# A nanobody against a Streptomyces FHA domain

An aspartate sits in a loop of this target, its negative charge close to a leucine-rich strand and a short helix. The target is an FHA domain-containing protein from Streptomyces, possibly just one domain of it, and the binder is a 113-residue nanobody. Every structure and every effect on binding here comes from computation, and none has been measured.

Target: MLLICSDPCLELSHGPGAPLTLGRHPDWAPDTAAVFADRPKVSRRHVSITVEPDGRAWAEEPPEGSHNGTFINGAKLMPGVRTPLRDDDQLRLGLRISITVRLYGPGTGAS

Starting nanobody: DVQLQASGGGSVQAGGSLRLSCVASQNIANARWAGWYRQVPGSQRERVALITRYVRAYAGSVEGRFTISRDNAKNSIYLQMNNLKPEDSAVYYCRAYWNGEYWGQGTQVTVSS

The predicted pose of the binder on its target:
């Protein structure tokens, strides 16, 4: 799975295994907290992304939810509810951080 | 004690390329994150690029021109800088975080028009 965002400019590659956590909390979101440190509208524990061995991907907010919301193609996630991610979905954190999801193609899950 | 050694700076004409290297004295794969920063005299250091296990992030001013990478076998991170501009002239520093942050010595990049 590949996540691409132009603001902040980031590229994220994640595969099956432990969840990828998006947020500002350095212990809860060790791989992204430094990326979002200057984005106070991103919650400390914003959203978690998992990839199954078969390539299915899911997004889930923690039970308390996010302060400014998580959106898939404009539809707000319900806190604590696993929601499927599909190829070319737009995952949005709050108002301004829009992330393109890539699940297949020559670069997906590779490298 | 952790040490970071940056190298690869130099002088180049606008439109040119350089590749910076930073070698760590401890396992870079265990760092929470690593990155490249730059500083023009009289200014604060600014983050240019960041790498984690899953994430690569860039300043907007270098998007599409710079690429951060990591080689865990060589305990190194790299910054490939393409299509260099005079405003990219700065001292470049690598930085990494394990349980505290560490800075490398700077390497000068000078881009002439």
């Amino acid at each position: 799975m590949l996540l691409i965002c132009s603001d902040p400019c980031l590229e994220l590659s994640h595969g099956p295994g432990a969840p990828l956590t998006l947020g500002r909390h350095p212990d809860w979101a060790p791989d992204t907290a430094a990326v979002f440190a200057d984005r106070p509208k991103v919650s400390r524990r914003h959203v978690s992304i998992t990839v199954e061995p078969d390539g299915r991907a899911w997004a889930e907010e923690p039970p308390e939810g996010s302060h400014n919301g998580t959106f898939i193609n404009g539809a707000k996630l319900m806190p604590g509810v696993r929601t499927p991610l599909r190829d070319d979905d737009q995952l949005r954190l709050g108002l301004r951080i829009s992330i393109t999801v890539r699940l297949y193609g020559p670069g997906t899950g590779a490298s | 004690d952790v040490q970071l050694q940056a190298s690869g700076g130099g002088s180049v004409q606008a439109g040119g390329s350089l590749r910076l290297s930073c070698v760590a004295s401890q396992n870079i794969a265990n760092a929470r994150w690593a990155g490249w920063y730059r500083q023009v005299p009289g200014s604060q250091r600014e983050r240019v690029a960041l790498i984690t296990r899953y994430v690569r992030a860039y300043a907007g001013s270098v998007e599409g021109r710079f690429t951060i990478s990591r080689d865990n076998a060589k305990n190194s991170i790299y910054l490939q800088m393409n299509n260099l501009k005079p405003e990219d002239s700065a001292v470049y520093y690598c930085r990494a975080y394990w349980n505290g942050e560490y800075w490398g010595q700077g390497t000068q990049v000078t881009v002439s028009s």

Numbering runs sequentially along each chain rather than by an antibody scheme. Each round mutates the best design so far, called the template. Mutations are always in the binder, and the starting design has no reliably predicted position on the target.

## The binder's CDR1 and CDR2

Q: What does R32M do in CDR1?

A: It is predicted to impair binding. Methionine keeps much of arginine's length but drops its charge. Neither version settles on the target, so no contact explains the loss.

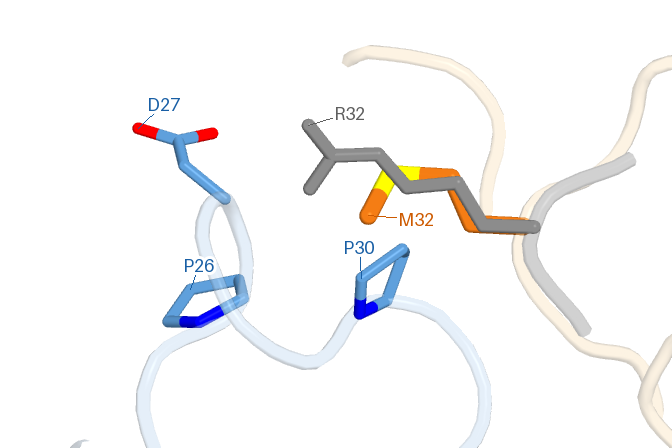
R32M near target P26, D27 and P30, with the old side chain in gray, the new one in orange and target residues in blue. These views use one predicted model apiece and draw its polar contacts as dashes; the description keeps to bonds found in a majority of the models.

Q: How does T52Q fare in CDR2?

A: The longer polar side chain is expected to reduce affinity. The placement remains uncertain, leaving the cause open, and T52 stays.

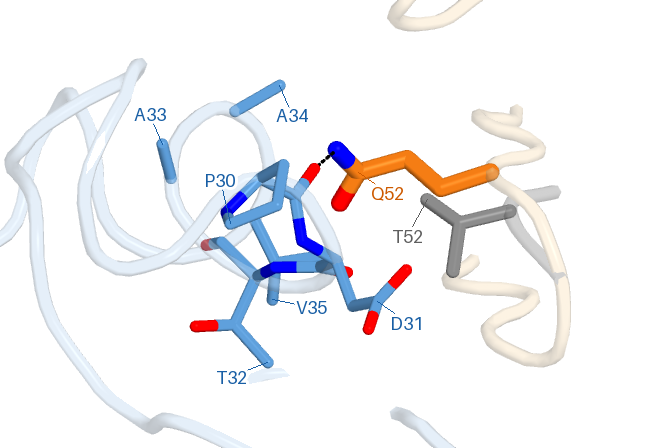
T52Q near target P30, D31, A34 and V35.

Q: What comes of pairing R32K in CDR1 with Y54H in CDR2?

A: Together they are predicted to impair binding. Lysine keeps a positive charge and histidine keeps a ring, but there is still no dependable complex, and neither mutation can be singled out.

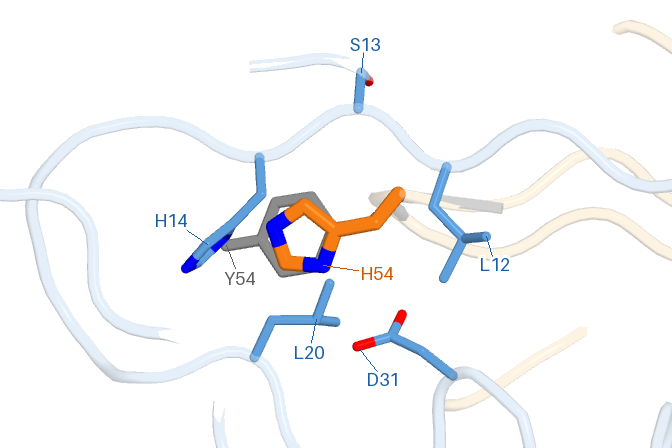
Y54H near target L12, S13, H14, L20 and D31.

Q: And Y54L by itself?

A: Predicted binding is about the same, so the template stands. A defined interface does appear, however. Binder L54 rests against target L12, H14, L20 and D31, and its backbone forms a hydrogen bond with that of target S13.

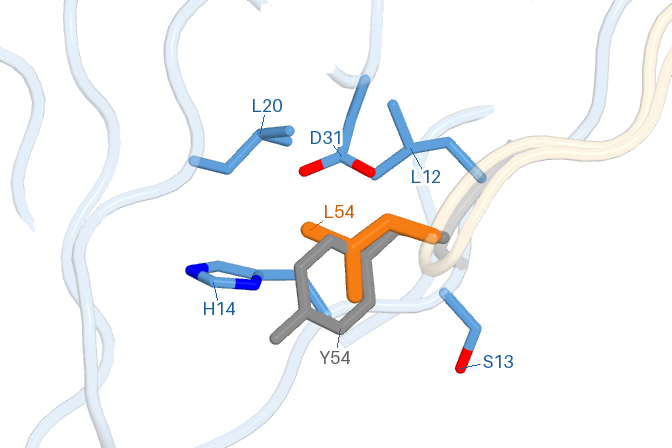
Y54L among target L12, S13, H14, L20 and D31.

Q: What happens with Y54T and V55A together?

A: The pair is predicted to improve binding greatly and becomes the template. The nanobody now has a defined position: its T54 pairs backbones with target S13 and touches L20 and D31, while its A55 lies against target L12. The new residues may let CDR2 settle alongside the strand, though their separate shares are unknown.

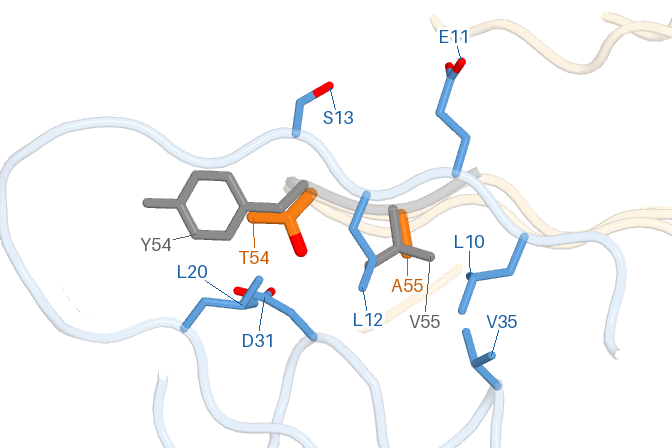
Y54T and V55A near target L12, S13, L20 and D31.

## Around the target's D31 loop and helix

Q: What is the effect of T52W on this template?

A: A large drop in affinity is expected. Binder T52 sits against target D31 and forms a hydrogen bond to its backbone, whereas the tryptophan variant has no reliable placement. The large ring probably cannot fit where a small hydroxyl-bearing side chain does.

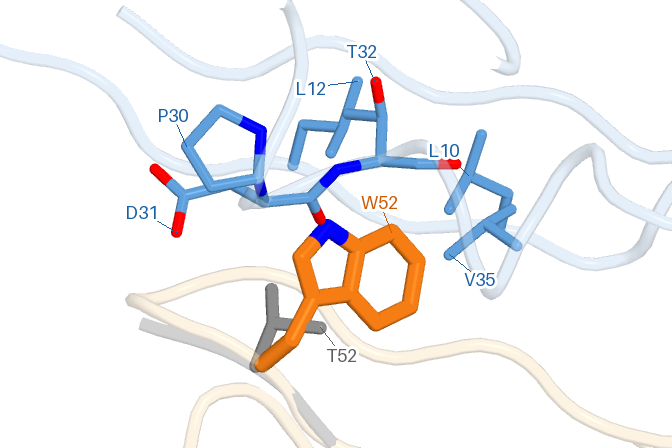
T52W laid onto the earlier design's pose, near target L12, P30, D31 and V35.

Q: How do R53S and Y58L, both in CDR2, work out?

A: They are predicted to impair binding severely. In the template, R53 forms a salt bridge with target D31, and Y58 contacts target C9 and pairs with its backbone. The double mutant no longer docks convincingly, and either mutation, or both, could be responsible.

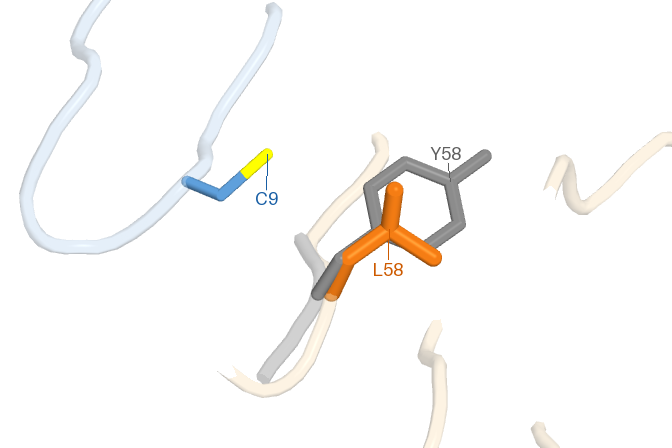
Y58L beside target C9.

Q: What about R53Y alone?

A: This mutation is expected to reduce affinity. Tyrosine only grazes target D31, and the salt bridge is gone. Binder R32 gains a hydrogen bond to the backbone of target P26, which apparently does not make up for the lost charge pair in this template.

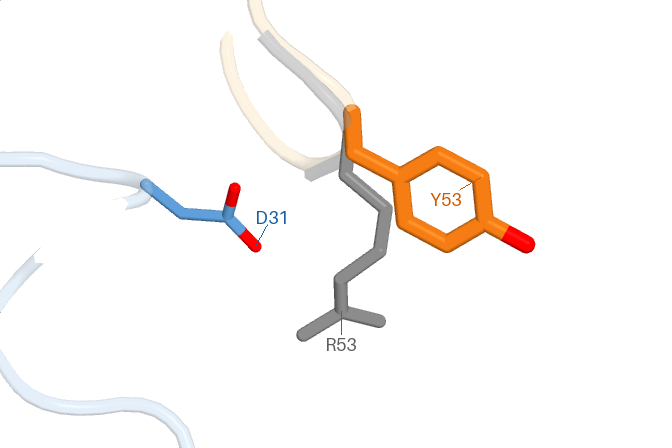
R53Y beside target D31.

Q: Where does L50F, at the start of CDR2, lead?

A: Binding is predicted to be heavily impaired. Binder L50 lies against A34 and V35 of the target helix, and with phenylalanine the placement becomes uncertain. Both side chains are hydrophobic, so the ring's size or shape is the likely problem.

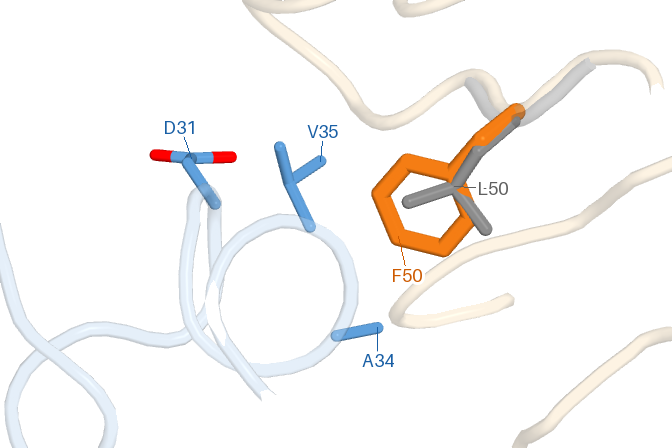
L50F near target D31, A34 and V35.

Q: What does A57E bring to CDR2?

A: It is expected to enhance affinity, and it joins the template. Glutamate touches target V35, as alanine does, and makes no salt bridge. Elsewhere, binder T54 gains a hydrogen bond to target D31, while binder L50 loses touch with V35. A small shift of the loop may be the benefit, since the contact at 57 explains little.

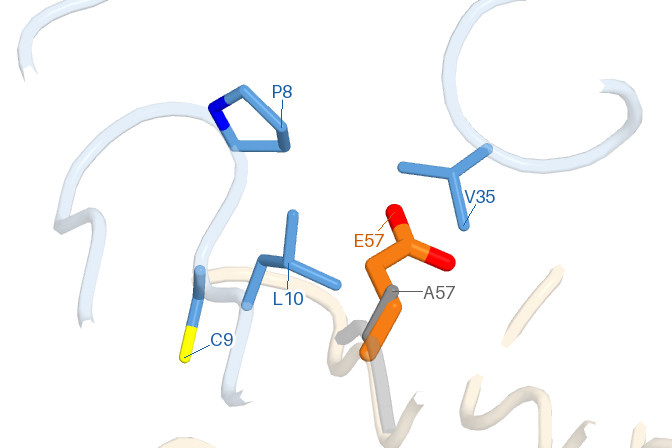
A57E near target P8, C9, L10 and V35.

## CDR2 along the target strand

Q: How does T54R change things?

A: Arginine is predicted to improve binding and is carried forward. It keeps the backbone pairing with target S13 and the contacts with L20 and D31, and adds a hydrogen bond to target H14. Its hydrogen bond to D31 now comes from the binder's backbone. A long, flexible side chain with a polar tip plausibly suits this mix of greasy and polar neighbours.

The surroundings adjust too. Binder T52 now bonds to the side chain of target D31 instead of its backbone, and binder A55 gains contact with D31. Binder R53 largely lets go of that aspartate, and binder R47 loses a hydrogen bond to the backbone of target A34.

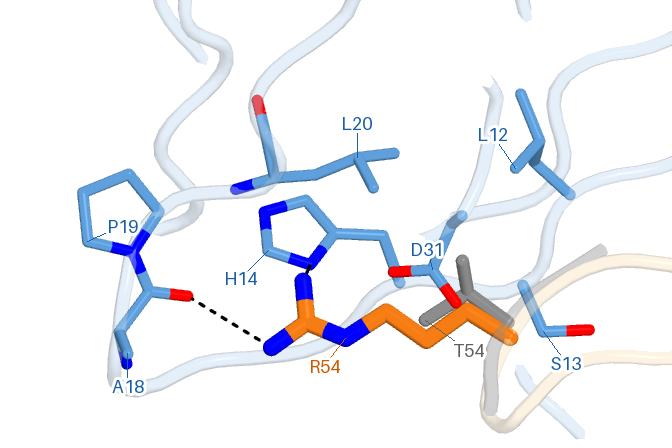
T54R among target S13, H14, L20 and D31.

Q: What follows from Y58V?

A: Little change in affinity is expected, and Y58 stays. Valine gives up tyrosine's packing against target C9 but preserves the hydrogen bond between their backbones, suggesting that the ring is dispensable.

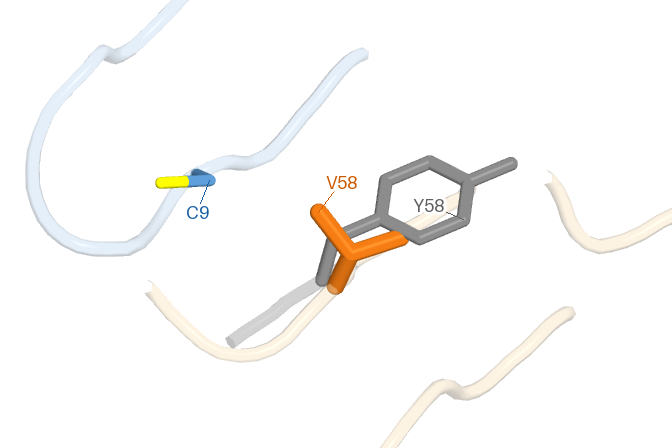
Y58V beside target C9.

Q: And R54W?

A: Tryptophan is predicted to impair binding sharply. It keeps the backbone bonds to target S13 and D31 and lies against S13, H14, L20 and D31. Binder R53 even gains a backbone bond to D31. The hydrogen bond to H14 and the positive charge disappear, and the rigid ring may fit awkwardly, but the contacts alone do not explain so large a loss.

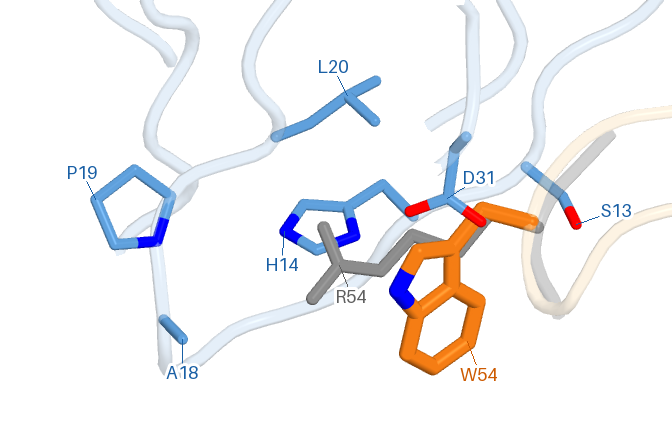
R54W among target S13, H14, L20 and D31.

Q: What results from combining R53L with R56K?

A: Predicted binding hardly moves, and the template is kept. Binder residue 53 only brushes target D31 as either arginine or leucine, so, unlike in the R53Y round, there is no salt bridge to lose. Binder K56 retains the backbone pairing with target E11. Binder R54 loses its hydrogen bond to target H14 at no evident cost, so that bond cannot be arginine's whole advantage.

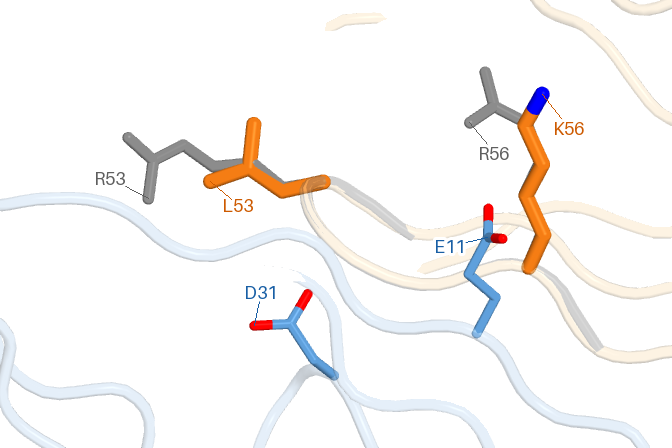
R53L and R56K near target D31 and E11.

Q: How does R56K perform on its own?

A: Affinity is expected to stay about level, and R56 remains. Both residues bond to target E11 backbone to backbone, which lysine can do as well as arginine. This also suggests that R53L is close to neutral in the preceding pair.

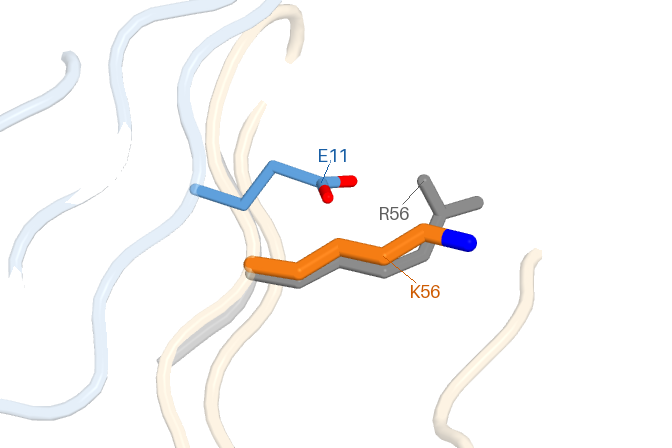
R56K beside target E11.

## Across the three binder loops

Q: What does A29S do in CDR1?

A: It leaves predicted binding essentially unchanged and is not adopted. Neither residue keeps a lasting contact with the target, so the added hydroxyl has no apparent partner there.

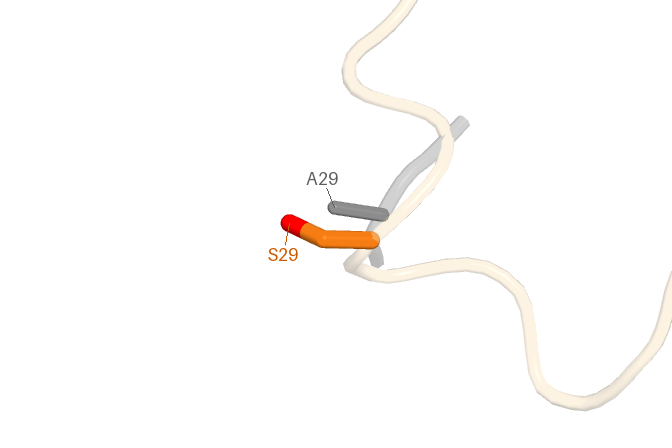
A29S, with no target residue close enough to be drawn.

Q: What is the outcome of R56P in CDR2?

A: Proline is expected to reduce affinity drastically. The template's R56 pairs backbones with target E11, while the variant has no dependable placement. Proline lacks a backbone NH and restricts the chain's shape, so it probably breaks the pairing that arginine and lysine both support.

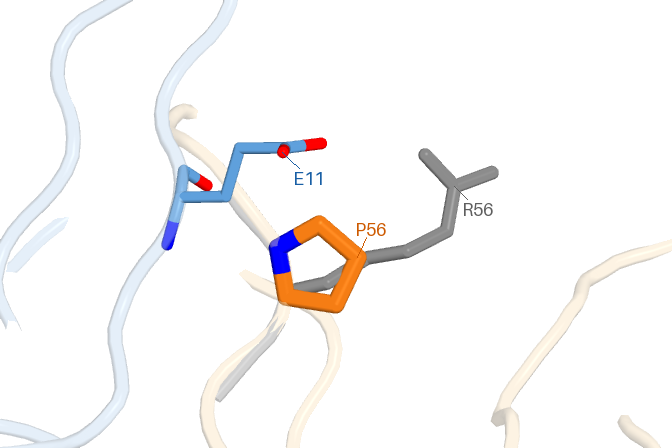
R56P laid onto the earlier design's pose, beside target E11.

Q: How does T52I turn out in CDR2?

A: The mutation is predicted to impair binding substantially. Binder T52 touches target D31 and forms a hydrogen bond with it, and with isoleucine the complex becomes uncertain. Isoleucine is branched like threonine but larger and without a hydroxyl. Taken with glutamine and tryptophan, this suggests that the position needs both small size and polarity.

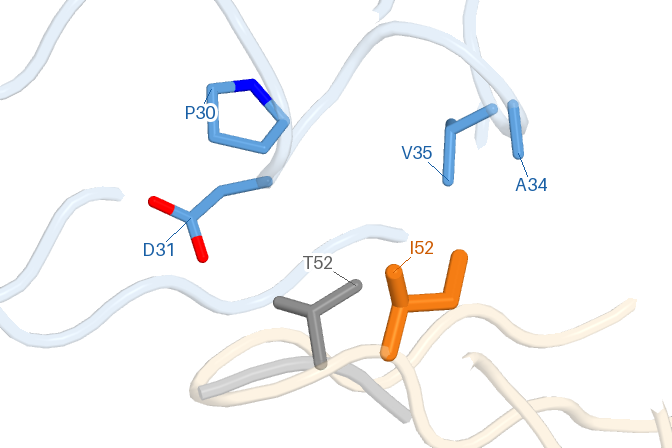
T52I near target P30, D31, A34 and V35.

Q: What does E101S do in CDR3?

A: No real change in affinity is expected, so E101 stays. Neither glutamate nor serine holds a steady contact with the target, which fits the indifference to losing this charge.

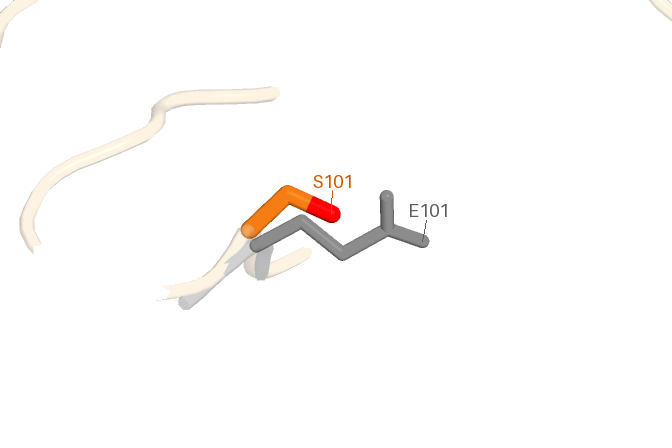
E101S, with no target residue close enough to be drawn.

## The interface as a whole

The best design carries Y54R, V55A and A57E. It is predicted to bind far better than the start, with a confidently modelled interface.

Best design: DVQLQASGGGSVQAGGSLRLSCVASQNIANARWAGWYRQVPGSQRERVALITRRAREYAGSVEGRFTISRDNAKNSIYLQMNNLKPEDSAVYYCRAYWNGEYWGQGTQVTVSS

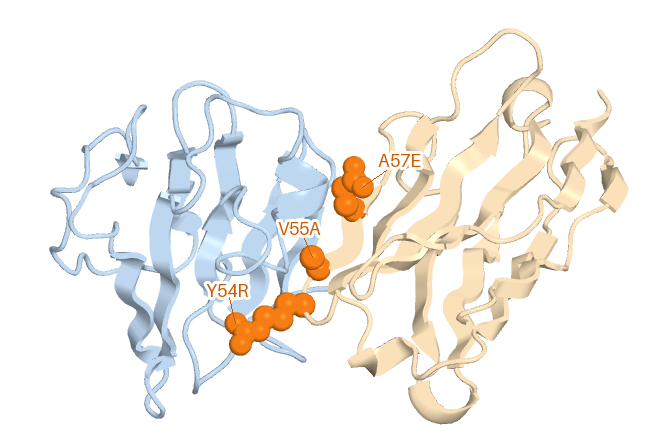
The whole final complex, with the target in pale blue, the binder in pale orange and the side chains that differ from the start as orange spheres.

The predictions favor a binder that lays CDR2 along the target strand, with the backbones of binder residues 54, 56 and 58 bonded to target S13, E11 and C9. Side chains have some freedom here: arginine or lysine serves at 56, and tyrosine or valine at 58. Around this core, binder R32 forms a salt bridge with target D27, binder W33 touches target A34, and framework E63 touches target C9.

At target D31, the predictions favor a small hydroxyl-bearing threonine at binder position 52 and a long, flexible arginine at 54, which also reaches target H14 and L20. Alanine at 55 fits against target L12 and D31, though it is never tested alone, and glutamate is preferred to alanine at 57, beside target V35. Binder position 53 accepts leucine once its salt bridge is gone, and positions 29 and 101 seem to matter little.

The changes to avoid, by these predictions, are larger side chains at 52, phenylalanine at 50, tryptophan at 54 and proline at 56. Methionine at 32 and tyrosine at 53 are also disfavored, each on an earlier template.